Designing a minibinder against a cupin domain-containing protein

The target is a cupin domain-containing protein from Pseudomonadota.

Target sequence: MRAEVLLKTSASWDGKAYAAYPKGKPELTLLKITIPPHTNLPWHTHPMPNAAYVLSGSLTVEKKADGLQKPLRTGDTLPEMVGETHRGFTGDEAVELLVFYAGSPGMALSHPAD

Starting binder sequence: QPKKYIMELLALDEGQVKMNVMMVESYKENNGLKPLTDEQRKELTERLREAKKTGEPVRVVVQ

Modelled complex:
Amino acid sequence: MRAEVLLKTSASWDGKAYAAYPKGKPELTLLKITIPPHTNLPWHTHPMPNAAYVLSGSLTVEKKADGLQKPLRTGDTLPEMVGETHRGFTGDEAVELLVFYAGSPGMALSHPAD
Amino acid sequence: QPKKYIMELLALDEGQVKMNVMMVESYKENNGLKPLTDEQRKELTERLREAKKTGEPVRVVVQ
């Protein structure tokens, strides 16, 4: 067996330390998300630790508070922010992601920002 | 000239319903297409809520 580390971190991509996993029983969600080209996802937050893996294409993630951006391409991982408003956007390529959410029953995965 | 774009959308909760509607609006804006009307937004929202119940994706032609 050969184990390769794709992601091992205690902090989100902006350098902020994760606080904790949600209390209560765990509920794991793994999504395969496709985002079209030339698309901005809305500004949103997540209430739990979550991480992405880029299966194909490209995505840029943007932090609303300071405009910090992180470009991602095929094979990249992203430890996403918890509680901080952010979005992803695509250019000429659609993106396919796997996103893992370490949640608890009854928690929404995302909250659109107002 | 913009071509038709087809999206297959599925939402797990009300937050994702809202996110999908806003994503469609962003795509239209970025590609110089007319925004969704209030009626179109309501219809898309209802279709996404029904798809949430059935598990069948909504096929949206964006033009």
């Amino acid at each position: 067996m050969r184990a390769e580390v794709l992601l091992k971190t205690s902090a989100s991509w902006d350098g902020k330390a994760y606080a904790a996993y949600p209390k209560g029983k765990p509920e794991l969600t793994l999504l395969k998300i496709t985002i079209p080209p030339h698309t901005n996802l809305p500004w949103h937050t997540h209430p739990m630790p979550n991480a992405a893996y880029v299966l194909s294409g490209s995505l840029t993630v943007e932090k609303k508070a300071d405009g910090l951006q992180k470009p991602l391409r095929t094979g990249d991982t992203l430890p996403e922010m918890v509680g901080e408003t952010h979005r992803g956007f695509t250019g000429d390529e659609a993106v396919e992601l796997l996103v893992f959410y370490a949640g608890s029953p009854g928690m929404a995965l995302s909250h659109p920002a107002d | 000239q913009p071509k038709k774009y087809i999206m297959e959308l599925l939402a797990l909760d009300e937050g994702q319903v809202k996110m999908n509607v806003m994503m469609v609006e962003s795509y239209k804006e970025n590609n110089g297409l007319k925004p969704l009307t209030d009626e179109q937004r309501k219809e898309l929202t209802e279709r996404l809520r029904e798809a949430k119940k059935t598990g069948e994706p909504v096929r949206v032609v964006v033009q």

Every structure described here, and every gain, loss or lack of change in binding, is a computational estimate rather than a measurement.

Bearing the G15N mutation, the binder is predicted to bind the target more strongly than the starting design does. Gly15, in the binder's first helix, has no side chain and only grazes target Ser110 and Pro112. Asn15 hydrogen-bonds to the backbone of Ser110 and to target His111, and it rests against Pro112. A small amide appears to suit this target loop, where polar partners lie within reach. This design becomes the reference, the best so far, on which further mutations are made.

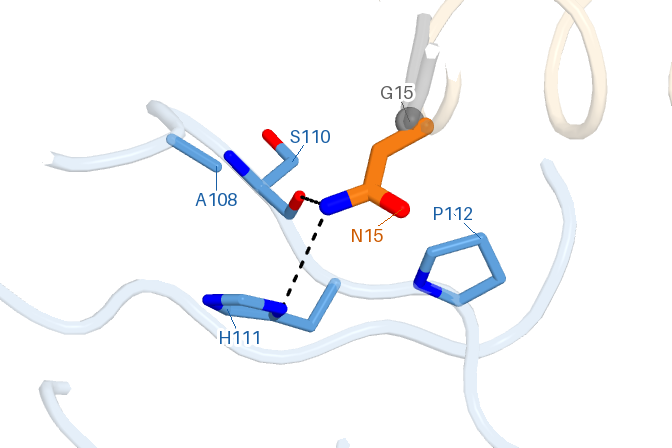
G15N is shown with the old residue in gray, the new side chain in orange, and target Ser110, His111 and Pro112 in blue. Each close-up shows one of several predicted models, with close polar atoms joined by dashes; the description keeps to bonds found in a majority of the models.

With D13V/M19H, the modelled interface is far worse than that of the reference. Binder Asp13, in a loop, lies at the edge of contact with target Ala108 and Leu109, while binder Met19, in the first helix, packs against target Pro42, His44, Ser110 and Pro112. The variant cannot be placed reliably on the target, so there are no new contacts to examine. Removing the acid or exchanging a flexible nonpolar chain for a polar ring could each be responsible. Neither mutation is kept.

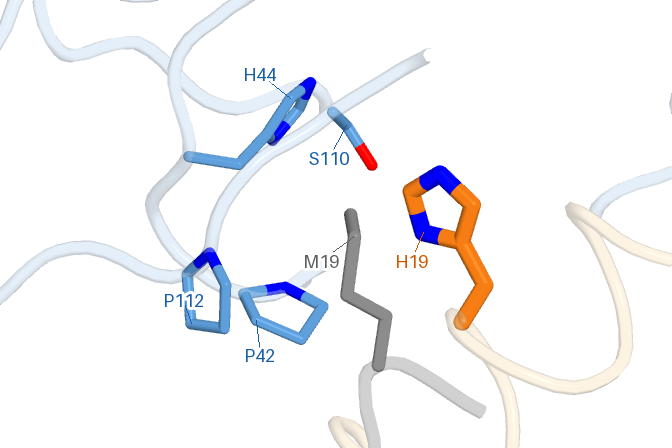
M19H is shown with target Pro42, His44, Ser110 and Pro112.

According to the prediction, the L12V/Q16M variant binds the target better than the reference. In the binder's loop, Val12 meets Leu31 on a target strand, just as Leu12 does. In the helix, Gln16 skims target Leu31 and Leu109, and Met16 skims only Leu31. These local contacts do not explain the gain. Elsewhere, binder Asp13 acquires a hydrogen bond to the Leu109 backbone, binder Tyr27 shifts from target Pro36 to His38, and binder Ser26 stops packing against target Asn40, which suggests that the binder settles a little differently. Both mutations enter the reference.

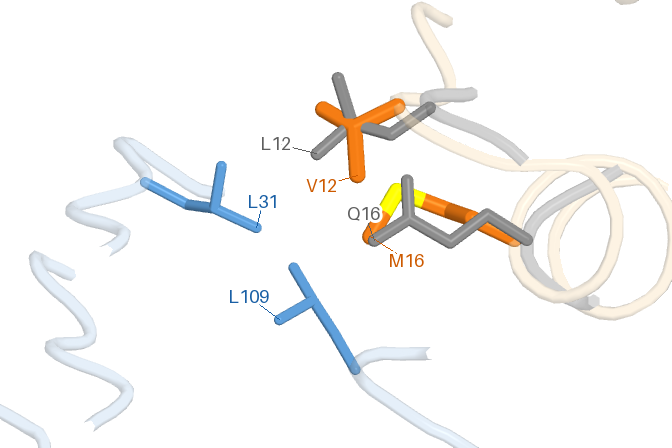
L12V and Q16M are shown with target Leu31 and Leu109.

For Y27S, the computed direction of binding is downward. Tyr27, in the binder's first helix, lays its ring against target His38, whereas Ser27 hardly reaches His38 or the neighboring Thr39. Serine keeps a hydroxyl but gives up the length and broad surface of the ring, which is probably what this target loop calls for. The reference keeps Tyr27.

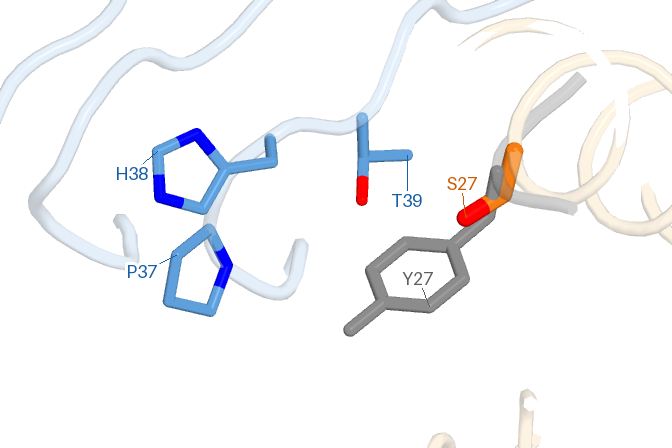
Y27S is shown with target Pro37, His38 and Thr39.

Once D13Y/N15L is made, the binder is expected to grip the target far more loosely than the reference does. In the reference, binder Asp13 hydrogen-bonds to the target backbone at Leu109, and binder Asn15 bonds to target Ser110 and His111. The variant has no dependable binding position. Leucine's side chain cannot form hydrogen bonds, and tyrosine is much bulkier than aspartate, so either could upset this polar patch. The pair is discarded.

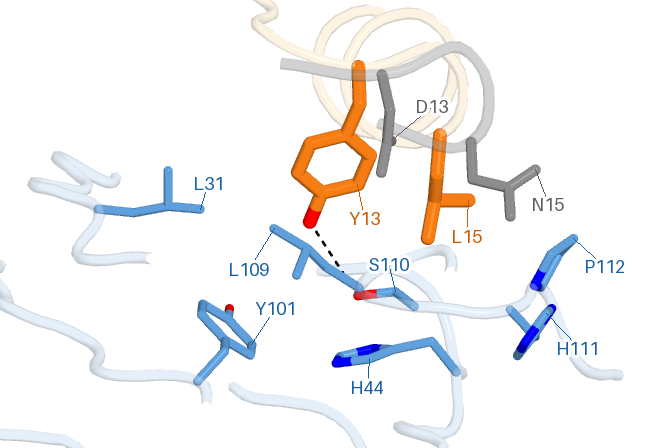
D13Y and N15L are shown with target residues including Leu109, Ser110, His111 and Pro112.

Predicted affinity for the D13E/N30M variant goes up. Glu13 keeps the negative charge of Asp13 and adds a methylene group. It retains the hydrogen bond to the backbone of target Leu109, adds one to the backbone of Ser110, and packs against Ala108 and Leu109. In the binder's first helix, Asn30 only brushes target His38 and Asn40, while Met30 settles against Asn40. Longer reach plausibly helps at both sites, although their shares cannot be separated. Both mutations are carried forward.

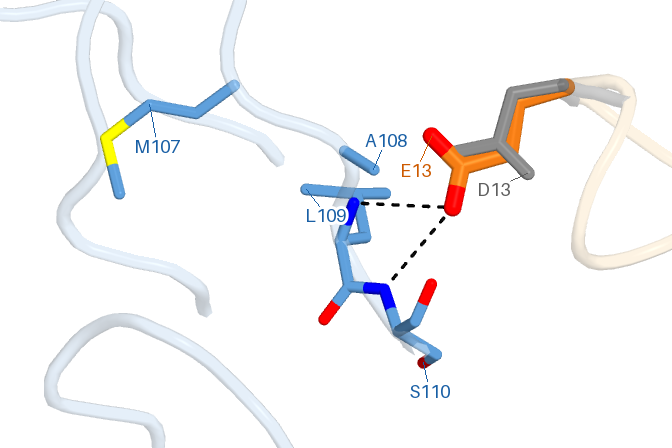
D13E is shown with target Met107, Ala108, Leu109 and Ser110.

Carrying E13S/Y27D, the binder is predicted to bind much less strongly than the reference, and its placement on the target becomes uncertain. Serine is probably too short to reproduce the contacts of binder Glu13 along target Ala108, Leu109 and Ser110. Aspartate, meanwhile, puts a small charged group where the binder's Tyr27 ring covers target His38 and Thr39. Because two separate patches change together, the loss cannot be assigned to either. The reference stands.

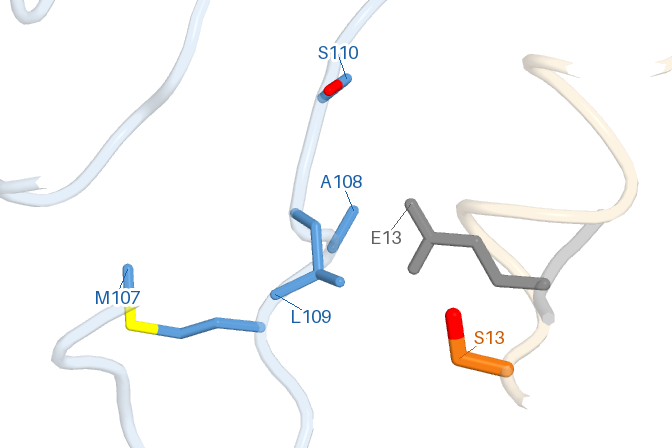
E13S is shown beside the target loop from Met107 to Ser110.

With N15D, predicted binding moves downward. In the reference, binder Asn15 hydrogen-bonds to the backbone of target Ser110 and lies against Ser110 and Pro112. Asp15 still meets Pro112 and bonds to target His111, but it loses the Ser110 contacts. The two side chains are nearly identical in shape, so the likely difference is chemical: an amide can donate a hydrogen bond to a backbone carbonyl, and a carboxylate cannot. Asn15 stays.

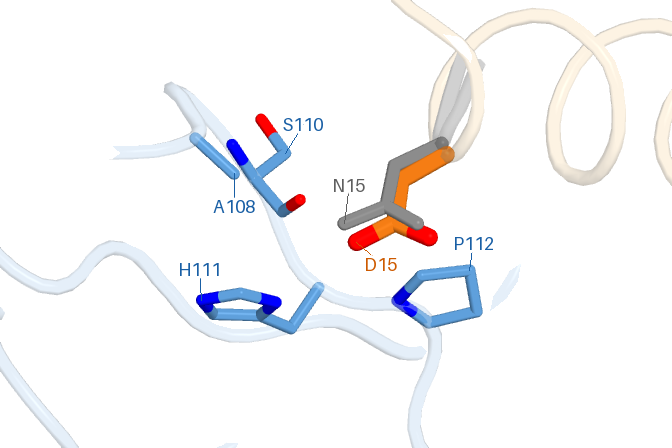
N15D is shown with target Ala108, Ser110, His111 and Pro112.

After Y5I/E13I, the binder is expected to hold the target far more loosely than the reference does. Tyr5, in the binder's first strand, makes only glancing contact with target Pro37 here, whereas binder Glu13 is closely engaged with target Ala108 through Ser110. No trustworthy arrangement emerges for the variant. The earlier contacts make the branched, nonpolar Ile13 the more natural suspect, but this design does not isolate it. Neither mutation is retained.

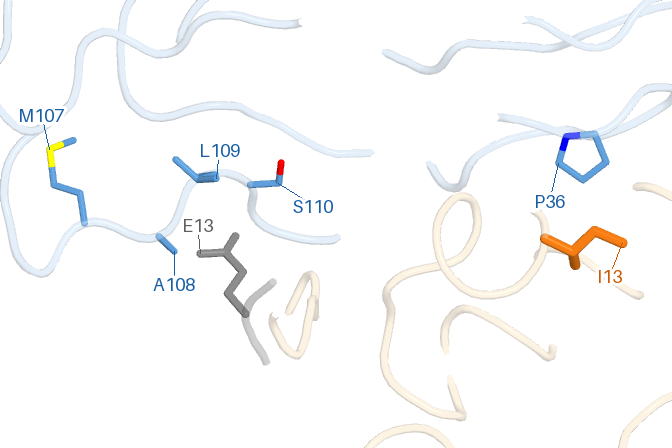
E13I is shown with the variant laid onto the reference's pose, alongside target Pro36 and Met107 through Ser110.

The computed interface for E13K is far worse than that of the reference. Glu13 in the binder's loop hydrogen-bonds to the target backbone at Leu109 and Ser110, and with Lys13 the complex no longer takes a well-defined form. Here position 13 changes alone, so the loss belongs to it. Lysine has ample length, but it reverses the charge and its side chain cannot accept hydrogen bonds, which suggests that reach is not sufficient. Glu13 remains.

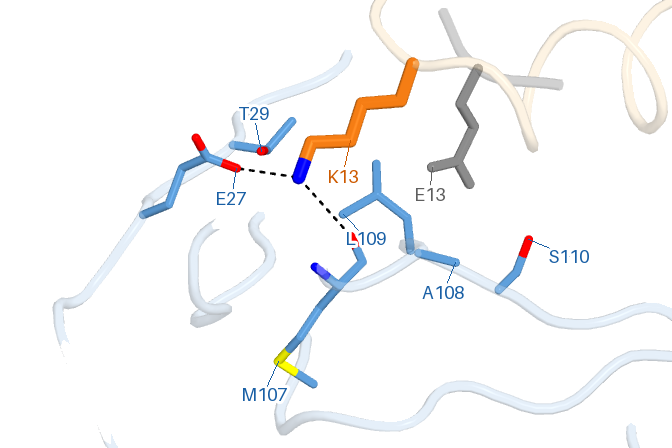
E13K is shown with target Glu27, Thr29 and Met107 through Ser110.

By the prediction, the N31H variant binds the target better than the reference. Asn31, in the binder's first helix, scarcely meets target His38, while His31 packs against it. The imidazole ring remains polar but offers a wider flat surface than the amide, and it probably complements binder Tyr27, which contacts the same target histidine. This design becomes the reference.

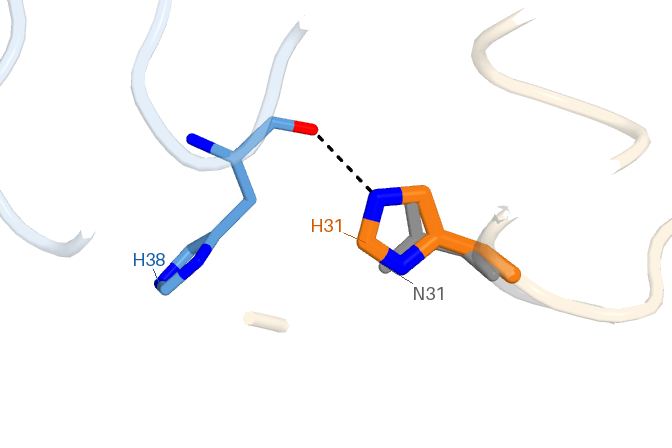
N31H is shown with target His38.

For M23S, the predicted change in binding is steeply downward. Met23 projects from the binder's first helix onto target Thr39 and Leu41. Ser23 makes only faint contact with target Asn40, Leu41 and Pro42. A long nonpolar side chain can cover a leucine and shield it from water, whereas a short hydroxyl-bearing one probably leaves a gap in the middle of the interface. Met23 is kept.

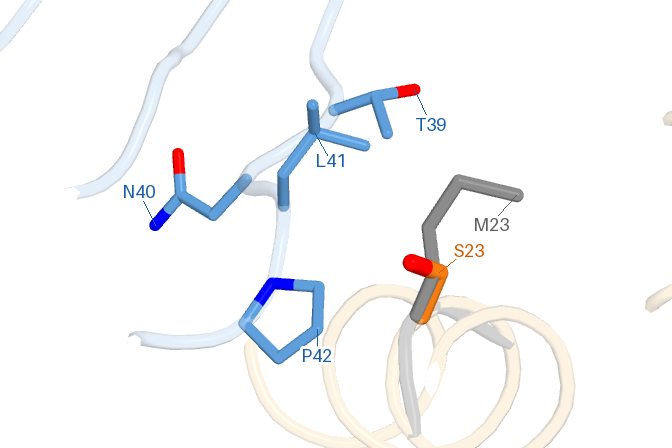
M23S is shown with target Thr39, Asn40, Leu41 and Pro42.

Once Y27M is made, the modelled grip on the target is looser than that of the reference. Binder Tyr27 contacts both target His38 and Thr39, but Met27 keeps only Thr39. Packing is also lost between binder Tyr5 and target Pro36, and between binder His31 and target His38. Taken with Y27S, this suggests that neither a hydroxyl nor a flexible nonpolar chain replaces the rigid ring, which may also help to seat its neighbors. Tyr27 stays in place.

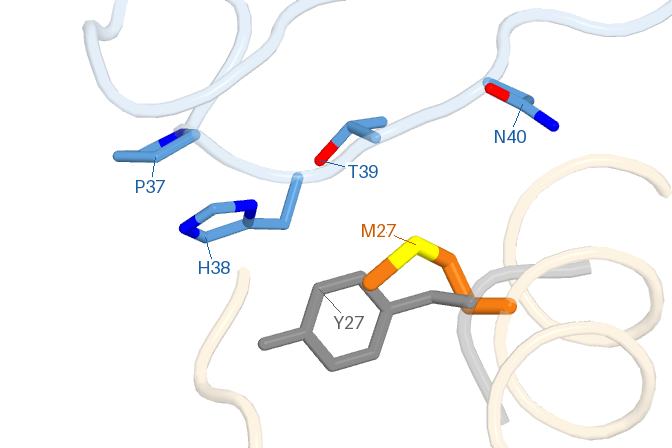
Y27M is shown with target Pro37, His38, Thr39 and Asn40.

Predicted affinity for the Q1I variant stays about the same. Gln1, at the binder's amino terminus, has no lasting contact with the target, while Ile1 lies against target His38. An added contact therefore need not improve a design, perhaps in this case because pinning down a mobile chain end costs about as much as the packing returns. The mutation is not adopted.

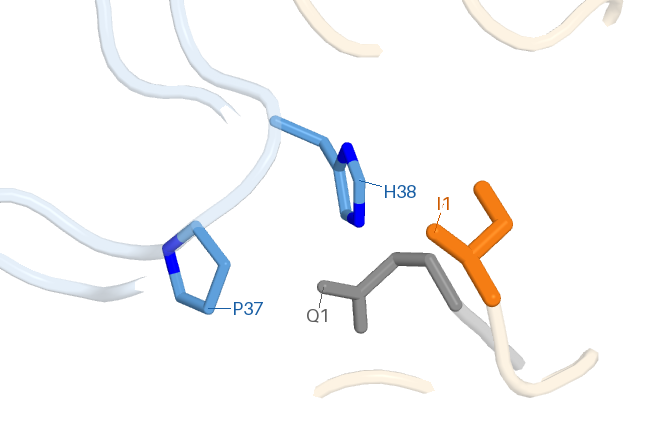
Q1I is shown with target Pro37 and His38.

Bearing E13Y/Y27V, the binder is predicted to bind far less strongly than the reference, and no convincing complex forms. Tyrosine puts a bulky neutral ring where binder Glu13 bonds to the target backbone at Leu109 and Ser110. Valine is short, favors helices less than many residues, and is unlikely to span target His38 and Thr39 as binder Tyr27 does. Both positions are sensitive when changed alone, so both may contribute. The reference is unchanged.

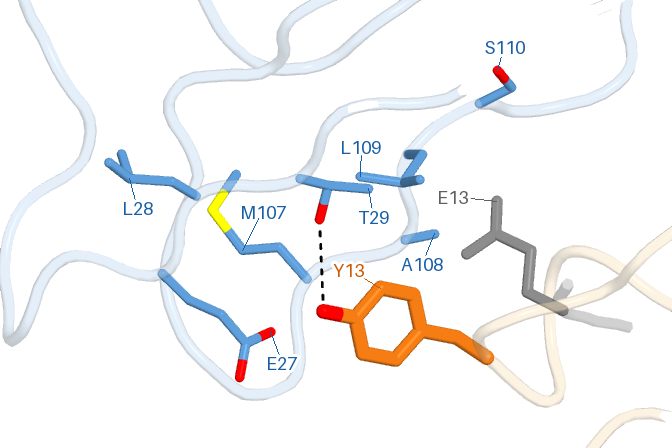
E13Y is shown with target Glu27 through Thr29 and Met107 through Ser110.

With E13M, the predicted interface is far worse than that of the reference. Methionine is unbranched and close to glutamate in length, yet the variant finds no reliable position on the target. It could in principle pack against target Ala108 and Leu109, but it lacks the carboxylate of binder Glu13. The inference is that the acidic group matters more here than size. The mutation is dropped.

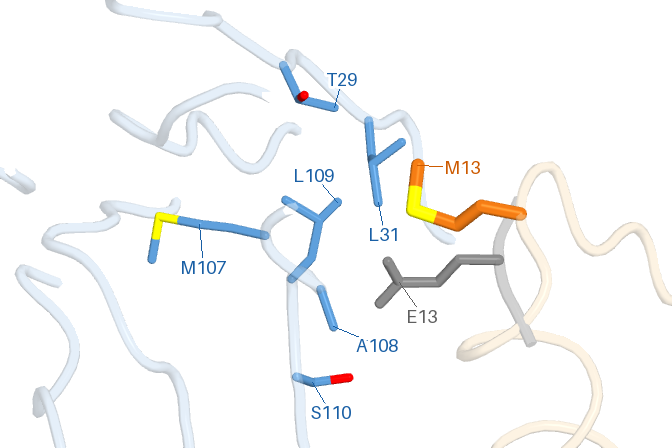
E13M is shown with target Thr29, Leu31 and Met107 through Ser110.

The best design overall is the reference established by N31H. It carries L12V/D13E/G15N/Q16M/N30M/N31H, has a confidently modelled interface, and is predicted to bind far better than the starting design.

Final binder sequence: QPKKYIMELLAVEENMVKMNVMMVESYKEMHGLKPLTDEQRKELTERLREAKKTGEPVRVVVQ

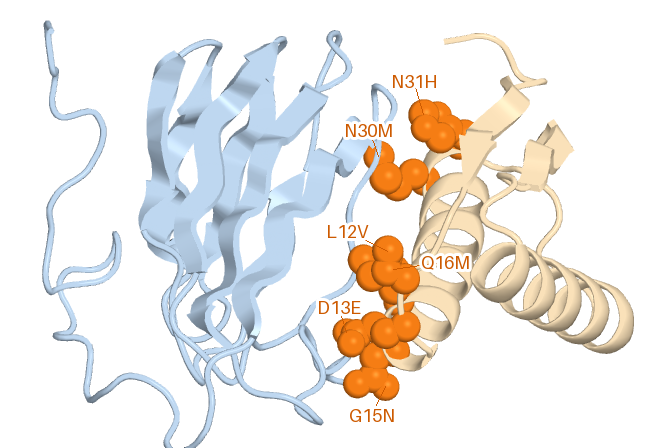
The whole final complex is shown with the target in pale blue, the binder in pale orange, and the side chains that differ from the start as orange spheres.

The predictions favor a binder that engages two stretches of target loop with different chemistry. Along target Ala108 to Pro112, they favor hydrogen bonds, especially to the backbone. Binder position 13 calls for an acid: aspartate is tolerated, glutamate makes fuller contact, and every design with another residue there loses its defined placement, although only lysine and methionine are tested alone. At binder position 15, the neutral amide of asparagine is preferred to both glycine and aspartate.

Along target Pro36 to His44, the predictions favor large side chains that pack. Binder Met23 covers target Thr39 and Leu41, and the rings of binder Tyr27 and His31 meet target His38, with single mutations supporting each choice. Binder Tyr5 and Met7 on target Pro36, Met19 and Met22 on target Pro42 and Pro112, and Met30 on target Asn40 extend this surface, and binder Val12 meets target Leu31, though none of these is tested separately. The changes to avoid are removing or reversing the charge at binder position 13, making position 15 acidic, shrinking position 23 to a small polar residue, and giving up the ring at position 27.